A patch of leucine, isoleucine and proline offers a binder few polar handles: its hydrocarbon has to be covered by a matching shape, without leaving nearby polar groups buried and unpaired. That is the problem at this site on ribosomal protein L11 methyltransferase from Gammaproteobacteria, where a helical stretch lies beside strands. The binder is a nanobody, numbered sequentially along its chain. All structures and changes in binding described here are computational predictions, not laboratory observations.

Target sequence: MVANILAGPLRELAPIISTLPRQGGHLGLSGVLATQADSVAQAYQEQFTLDPVAEKEEWCRITGVKK

Starting nanobody: QVQLQESGGGLVMTGGSLRLSCAVSGRTDSVAVAAWFRQAPGKEREFVSGMNLDNGQTYSADSVKDRFTISRDKTKNTVYLQMNSLKPEDTAVYYCAAVDSLYATIFGTGVISLYWGQGTQVTVSS

Predicted structure:
């Protein structure tokens, strides 16, 4: 499924990507389909305090602050 | 933009070893994560191994963590995957992936970019 290519890798890379920001640092994930936003966000919520997901049309942005 | 070129694939016997290379070019100073994925025929692309390029920390899928090692040569902008004790189940096209720097914004523009190479075939025969 072409539409899901970014969501899968973003979920699987979450353990690595989560190590990039320092405590208090910010995360921004763009280009995620709105239908995949919850599953991607779940991969990051252990290490980040996430903002409500922001949607624009069929795309969303997932943002948060490293705990 | 970042460009990735894999090499080192080929045919190898069960139990053998191969080392894959991924040459990274373009805006290499913004690449924060390098990773290897693989895709077997009829299956979804799956994570194999990755590295935080800032601190060198590595992560591998459970199915390969005792057999595959990701590494890099900073001076050559090249990332490697050493594959030991290969099994027929490891047969796949192996893709290098790179994650651009994270620019987190709450109310502005910030983009993670995920770049892919064209892939290199690894075939493990019995």
């Amino acid at each position: 499924m072409v539409a899901n290519i970014l969501a899968g890798p973003l979920r699987e890379l979450a353990p690595i990507i989560s190590t990039l920001p320092r405590q208090g640092g910010h995360l921004g994930l763009s280009g995620v389909l709105a239908t995949q936003a919850d599953s991607v966000a779940q991969a990051y919520q252990e290490q980040f305090t996430l903002d409500p997901v922001a949607e624009k049309e069929e795309w969303c942005r997932i943002t948060g602050v490293k705990k | 933009q970042v460009q990735l070129q894999e090499s080192g694939g080929g045919l190898v016997m069960t139990g053998g070893s191969l080392r894959l290379s991924c040459a990274v070019s373009g805006r290499t100073d913004s690449v924060a994560v390098a990773a290897w994925f693989r895709q077997a025929p009829g299956k979804e692309r799956e994570f194999v191994s990755g590295m935080n390029l800032d601190n060198g920390q590595t992560y591998s899928a459970d199915s390969v963590k005792d057999r595959f090692t990701i590494s890099r040569d900073k001076t050559k902008n090249t990332v490697y995957l050493q594959m030991n004790s290969l099994k027929p189940e490891d047969t796949a096209v192996y893709y290098c992936a790179a994650v651009d720097s994270l620019y987190a914004t709450i109310f502005g523009t910030g983009v993670i970019s995920l770049y892919w190479g064209q892939g290199t075939q690894v075939t493990v025969s019995s």

At the start, the binder's framework residues Phe37, Phe47 and Trp116 together cover target Pro9, Glu12, Leu13 and Ile16. In CDR1, Ala32 and Val33 meet target Leu20. In CDR2, Asn52 hydrogen-bonds to target Thr19, and Tyr59 rests on target Pro15 and Ile16. CDR3 places Ile112 against target Leu29 and Leu114 against target Leu6 and Pro9. Each step modifies the best design so far, the incumbent, and is judged against it.

Step 1 makes the replacement A104D in CDR3, and predicted affinity is about the same. Neither alanine nor aspartate keeps a contact with the target, so the added charge has no evident partner. Binder Tyr59 loses its contact with target Pro15. The starting design remains the incumbent.

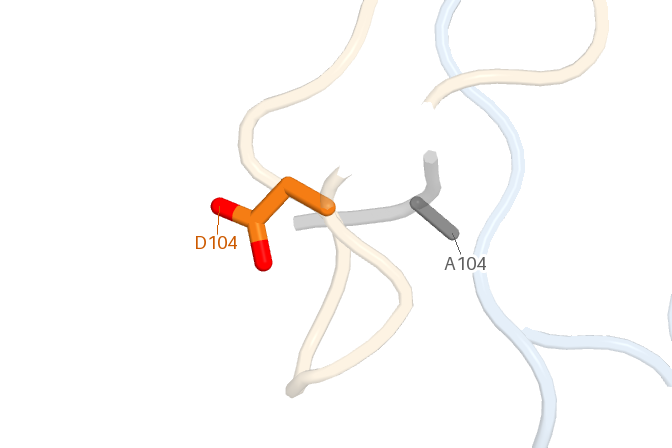
A104D, with the old binder laid onto the new pose: the old side chain is gray and the new one orange, while target residues, blue in close-ups, are too distant to be drawn. The close-ups each come from a single predicted structure, whose polar contacts are dashed; the text follows the consensus of the predictions, so the two can differ.

Step 2 combines N52Y in CDR2 with T105Y in CDR3, and predicted affinity is lower. Asn52 has a hydrogen bond to target Thr19 in the incumbent, whereas Thr105 has no lasting contact. The variant cannot be placed reliably on the target. A bulky ring may disrupt the polar contact, but the two replacements cannot be judged separately, and neither is kept.

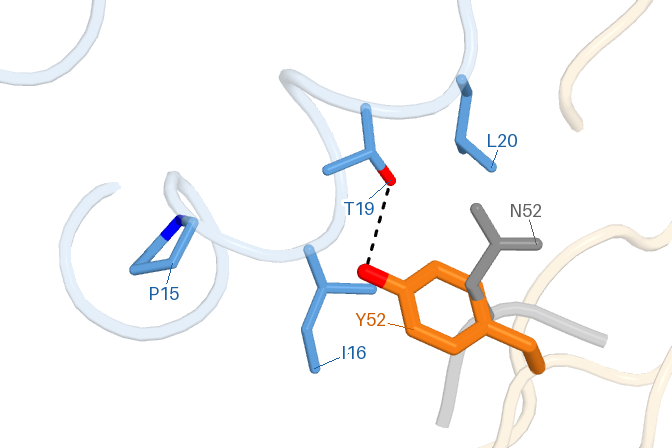
N52Y, shown with target Pro15, Ile16, Thr19 and Leu20.

With T105D in step 3, predicted affinity is essentially unchanged. The binder settles somewhat differently, but aspartate, like threonine, finds no regular partner on the target. The incumbent stays.

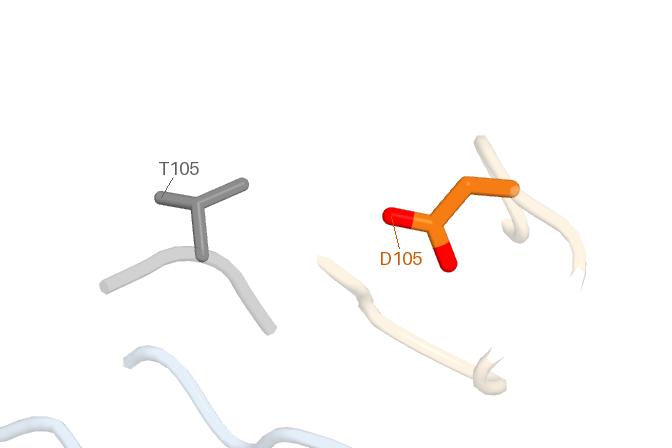
T105D, with the old binder laid onto the new pose and no target residue near enough to draw.

Step 4, A35Y in CDR1, gives lower predicted affinity and is dropped. The alanine only grazes target Leu13, and with tyrosine the binding arrangement becomes uncertain. A light contact need not mean a roomy cavity: there may be space here for a methyl group but not for a ring.

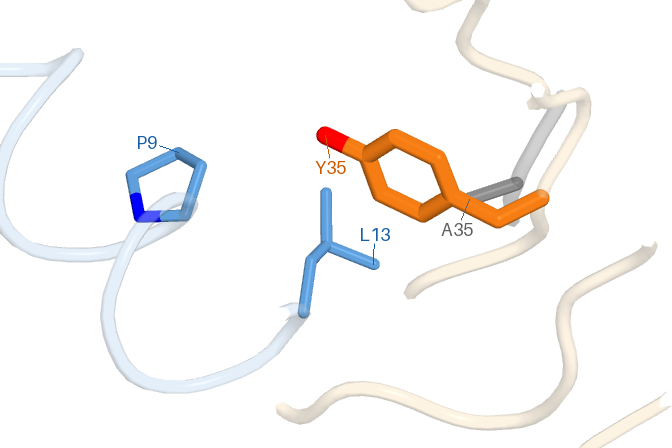
A35Y, shown with target Pro9 and Leu13.

Step 5 shortens a CDR3 side chain with I106V, and predicted affinity holds about level. The pose moves, yet neither residue engages the target consistently, so the lost methyl group probably has little to do at the interface. Ile106 is retained.

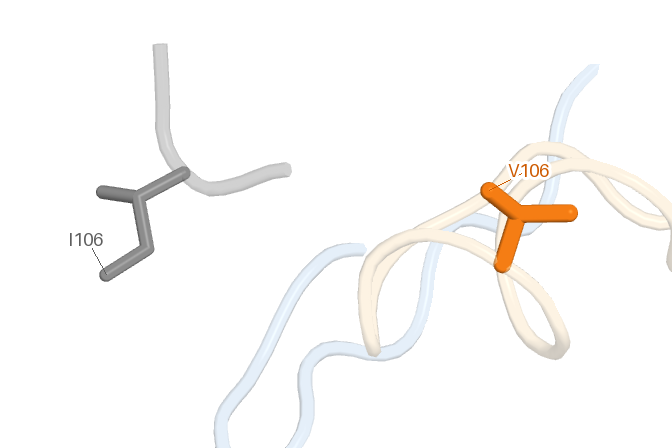
I106V, with the old binder overlaid on the new pose and no target residue within drawing range.

In step 6, G50F in CDR2 and G110D in CDR3 together lower predicted affinity. Gly50 lies just within reach of target Ile16, Gly110 has no stable contact, and the variant yields no trustworthy pose. Replacing glycine both adds volume and restricts the backbone, so crowding, stiffness or the new charge could be responsible. Both glycines stay in the incumbent.

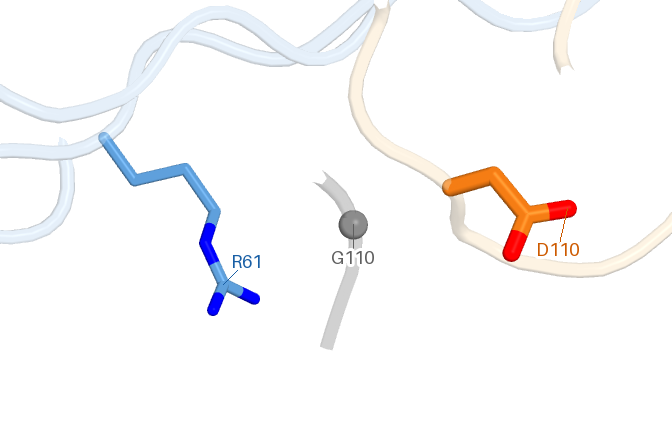
G110D, shown with target Arg61.

Step 7 pairs T109I with I112H in CDR3, and predicted affinity is higher. Thr109 merely brushes target Arg61. In a shifted pose, Ile109 lies against target Leu10, Ile17 and Leu29, and its backbone hydrogen-bonds to the backbone of target Gly28 and Ser30, much as neighbouring strands pair in a sheet. Binder Phe107 also gains backbone hydrogen bonds to target Ser30 and Arg61. In exchange, position 112 gives up target Leu29, and binder Leu114 leaves target Pro9. Burying hydrocarbon while satisfying backbone polar groups is a plausible source of the gain, though this step alone cannot divide the credit. Both replacements enter the incumbent.

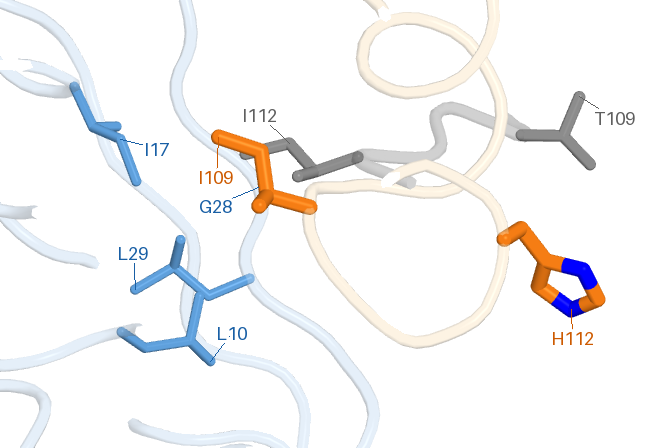
T109I and I112H, with the old binder laid onto the new pose beside target Leu10, Ile17, Gly28 and Leu29.

Step 8 tries F107Y in CDR3, with little change in predicted affinity. The backbone at this position keeps its hydrogen bond to target Arg61 and loses the one to Ser30. The added hydroxyl finds no partner, and the incumbent is unchanged.

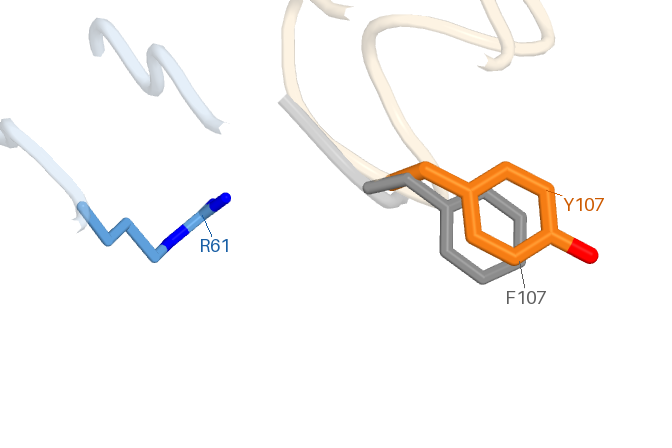
F107Y, shown with target Arg61.

F107L, in step 9, also leaves predicted affinity about where it was. Again the bond to target Arg61 survives and the bond to Ser30 does not. Because the contact runs through the binder's backbone, an aromatic ring appears dispensable in this pose. Phe107 stays.

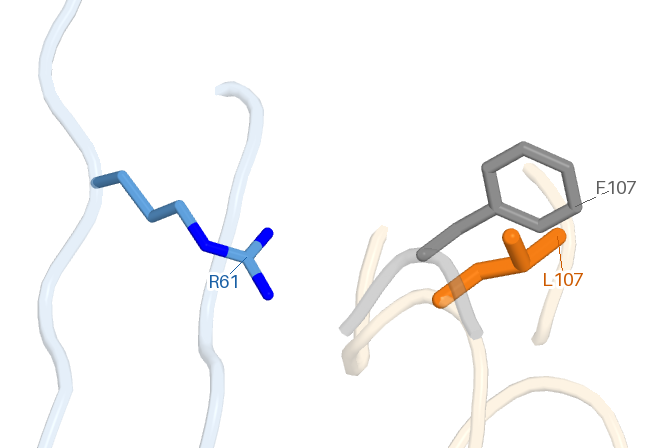
F107L, shown with target Arg61.

Step 10 joins F107Y to I109T, and predicted affinity is lower. Thr109 holds none of the isoleucine's nonpolar contacts or backbone bonds, and Tyr107 only skims target His26. The binder shifts, with Val111 gaining a backbone hydrogen bond to target Ser30 and Leu114 meeting target Leu6. Since F107Y alone is neutral on this incumbent, losing isoleucine is the likely cause. The pair is discarded.

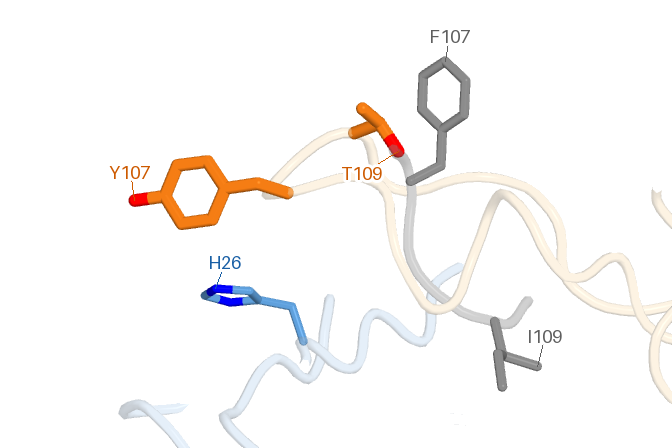
I109T and F107Y, with the old binder overlaid on the new pose near target His26.

Step 11 introduces G110L in CDR3, and predicted affinity is higher. Glycine makes only glancing contact with target Leu6 and Ser30, while leucine rests against target Gly28 and Arg61. A leucine can cover the backbone that a glycine leaves exposed, and can lie along the hydrocarbon part of an arginine. The pose also changes: binder Ile109 trades target Leu10 for Leu20, binder Gln57 meets target Thr19, and binder Asn52 bonds to that threonine's backbone. Binder Phe107 loses its bonds to target Ser30 and Arg61. The benefit may therefore reflect both the new side chain and the rearrangement. Leu110 is carried forward.

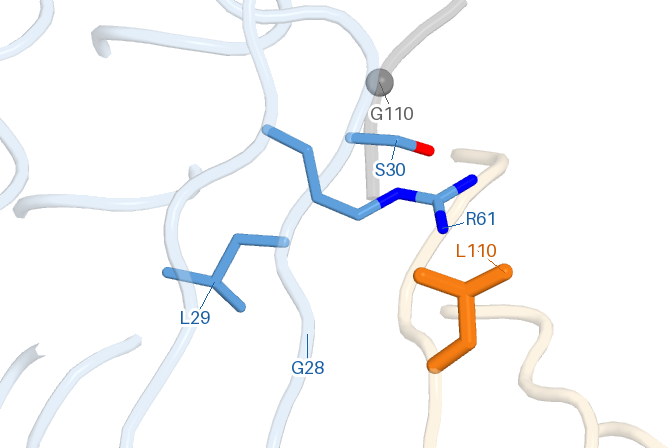
G110L, with the old binder laid onto the new pose beside target Gly28, Leu29, Ser30 and Arg61.

In step 12, A32S in CDR1 raises predicted affinity. Alanine and serine both sit against target Leu20, and no hydrogen bond appears for the new hydroxyl, so the contacts do not explain the improvement. Ser32 joins the incumbent.

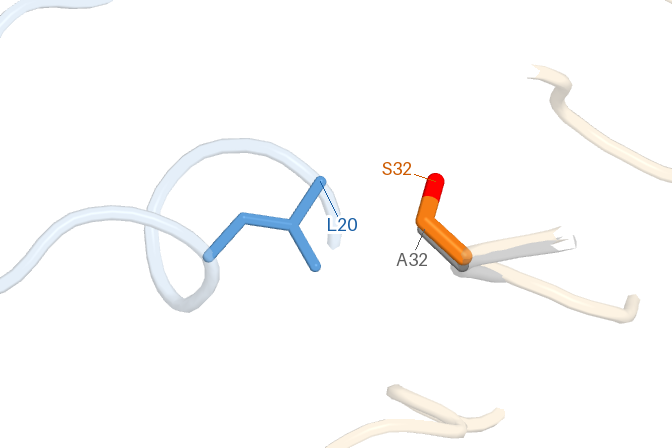
A32S, shown with target Leu20.

Step 13 tests G50Y, and predicted affinity is far lower. Glycine is in marginal contact with target Ile16, and the tyrosine variant has no dependable placement. With the phenylalanine of step 6, this suggests that an aromatic ring at position 50 obstructs the approach to the target helix. Gly50 is kept.

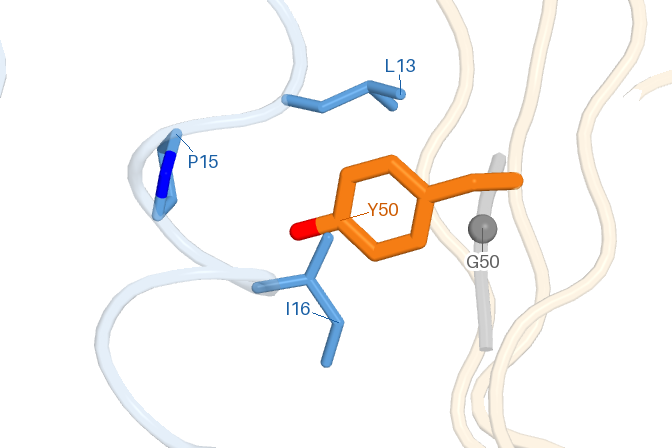
G50Y, shown with target Leu13, Pro15 and Ile16.

Step 14 makes I109T on its own, giving much lower predicted affinity. In the current incumbent, Ile109 nestles against target Leu20, Pro21 and Leu27, and its backbone pairs with target His26 and Gly28, a different part of the strand from step 7. Threonine keeps those bonds and the Leu20 contact but loses Pro21 and Leu27. Both side chains branch close to the backbone and suit a strand, so the difference probably lies in isoleucine's longer, nonpolar reach. Ile109 stays.

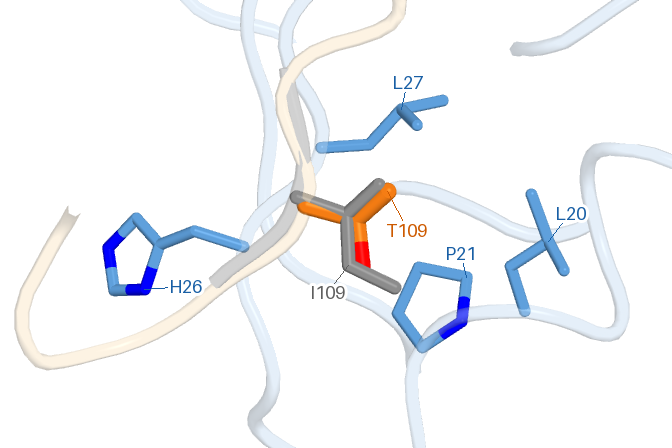
I109T, shown with target Leu20, Pro21, His26 and Leu27.

With V111H and S113R in CDR3, step 15 brings far lower predicted affinity. Val111 pairs its backbone with target Gly28 and Ser30 and leans on Leu29, whereas histidine scarcely reaches Ser30. Position 113 has no persistent contact before or after. Binder Ile109 also comes away from target Leu20, Pro21 and Leu27. A larger, more polar residue at 111 may unseat the whole segment, although the arginine could contribute. Neither replacement is adopted.

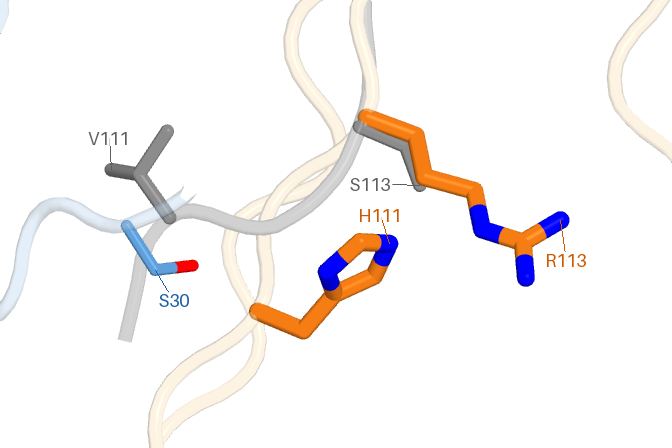
V111H and S113R, with the old binder overlaid on the new pose near target Ser30.

Step 16 combines S32G with F107Y, and predicted affinity is lower. Glycine retains only a trace of the serine's contact with target Leu20. Tyr107 forms a backbone-to-backbone hydrogen bond with target His26, which Phe107 hardly contacts. The thinner cover over Leu20 may matter, but either replacement could account for the decline, and the incumbent stands.

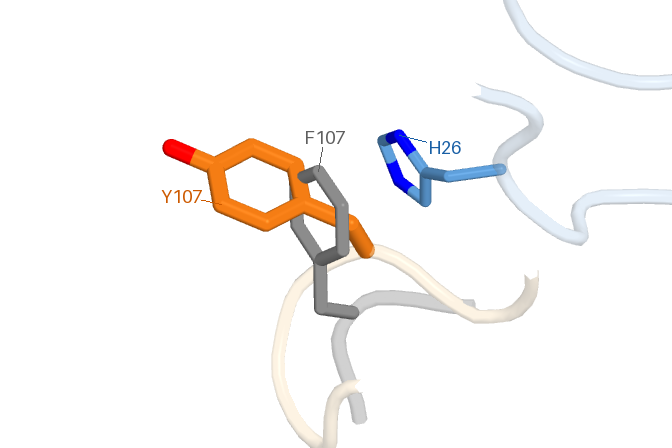
F107Y, shown with target His26.

Step 17 applies F107Y alone, and predicted affinity is lower, so Phe107 is kept. In place of phenylalanine's faint contact, tyrosine pairs its backbone with target His26 and lies against target Arg22. Binder Ile106 gains a backbone bond with that arginine, and binder Asn52 and Asp54 reach target Leu20. These added contacts do not explain the loss. The result does mean that step 16 cannot be blamed on Gly32, and it shows that a replacement neutral on one incumbent, as in step 8, can be costly on another.

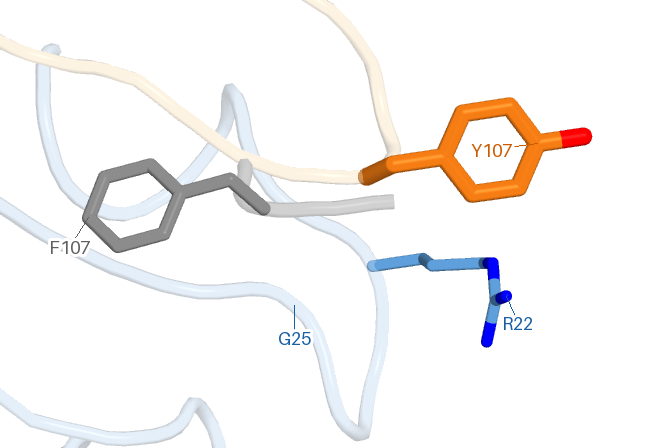
F107Y, with the old binder laid onto the new pose beside target Arg22 and Gly25.

The best design overall is the incumbent from step 12, carrying A32S, T109I, G110L and I112H. Its predicted affinity is far higher than that of the starting nanobody, and its interface is modelled with moderate confidence.

Final nanobody: QVQLQESGGGLVMTGGSLRLSCAVSGRTDSVSVAAWFRQAPGKEREFVSGMNLDNGQTYSADSVKDRFTISRDKTKNTVYLQMNSLKPEDTAVYYCAAVDSLYATIFGILVHSLYWGQGTQVTVSS

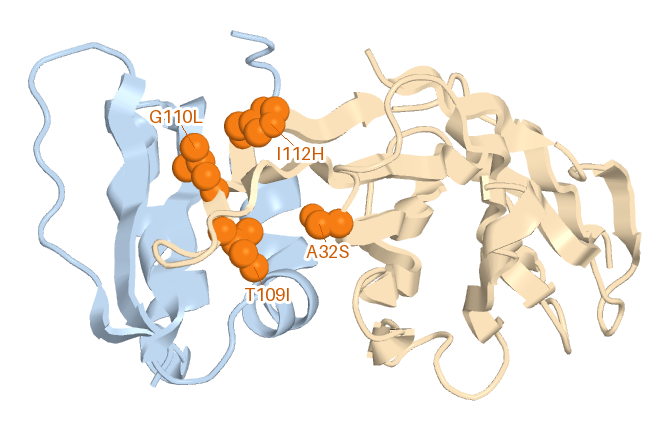
The whole final complex, with the target pale blue, the binder pale orange and the side chains that differ from the start as orange spheres.

For this target, the predictions favor a binder that lays CDR3 along the strand from target His26 to Ser30 and supports the backbone pairing with nonpolar side chains. The clearest preference is for isoleucine over threonine at binder position 109, where it reaches target Leu20, Pro21 and Leu27. Next to it, binder Leu110 covers target Gly28, Ser30 and Arg61, and the compact Val111 meets target Leu29. Binder His112 is never tested alone, so its own value is unknown.

Over the target's helical stretch, the modelled interface rests on binder Val33, Phe37, Phe47, Tyr59, Leu114 and Trp116, all aliphatic or aromatic and none varied here. The polar Asn52 and Gln57 attend to target Thr19, and a small serine at binder position 32 is favored beside target Leu20. The predictions argue against aromatic bulk at binder positions 35 and 50, against tyrosine at 107 in the final setting, and, less certainly, against tyrosine at 52 or histidine at 111. Single replacements at binder positions 104 to 106, which lack firm target contacts when tested, bring no predicted gain.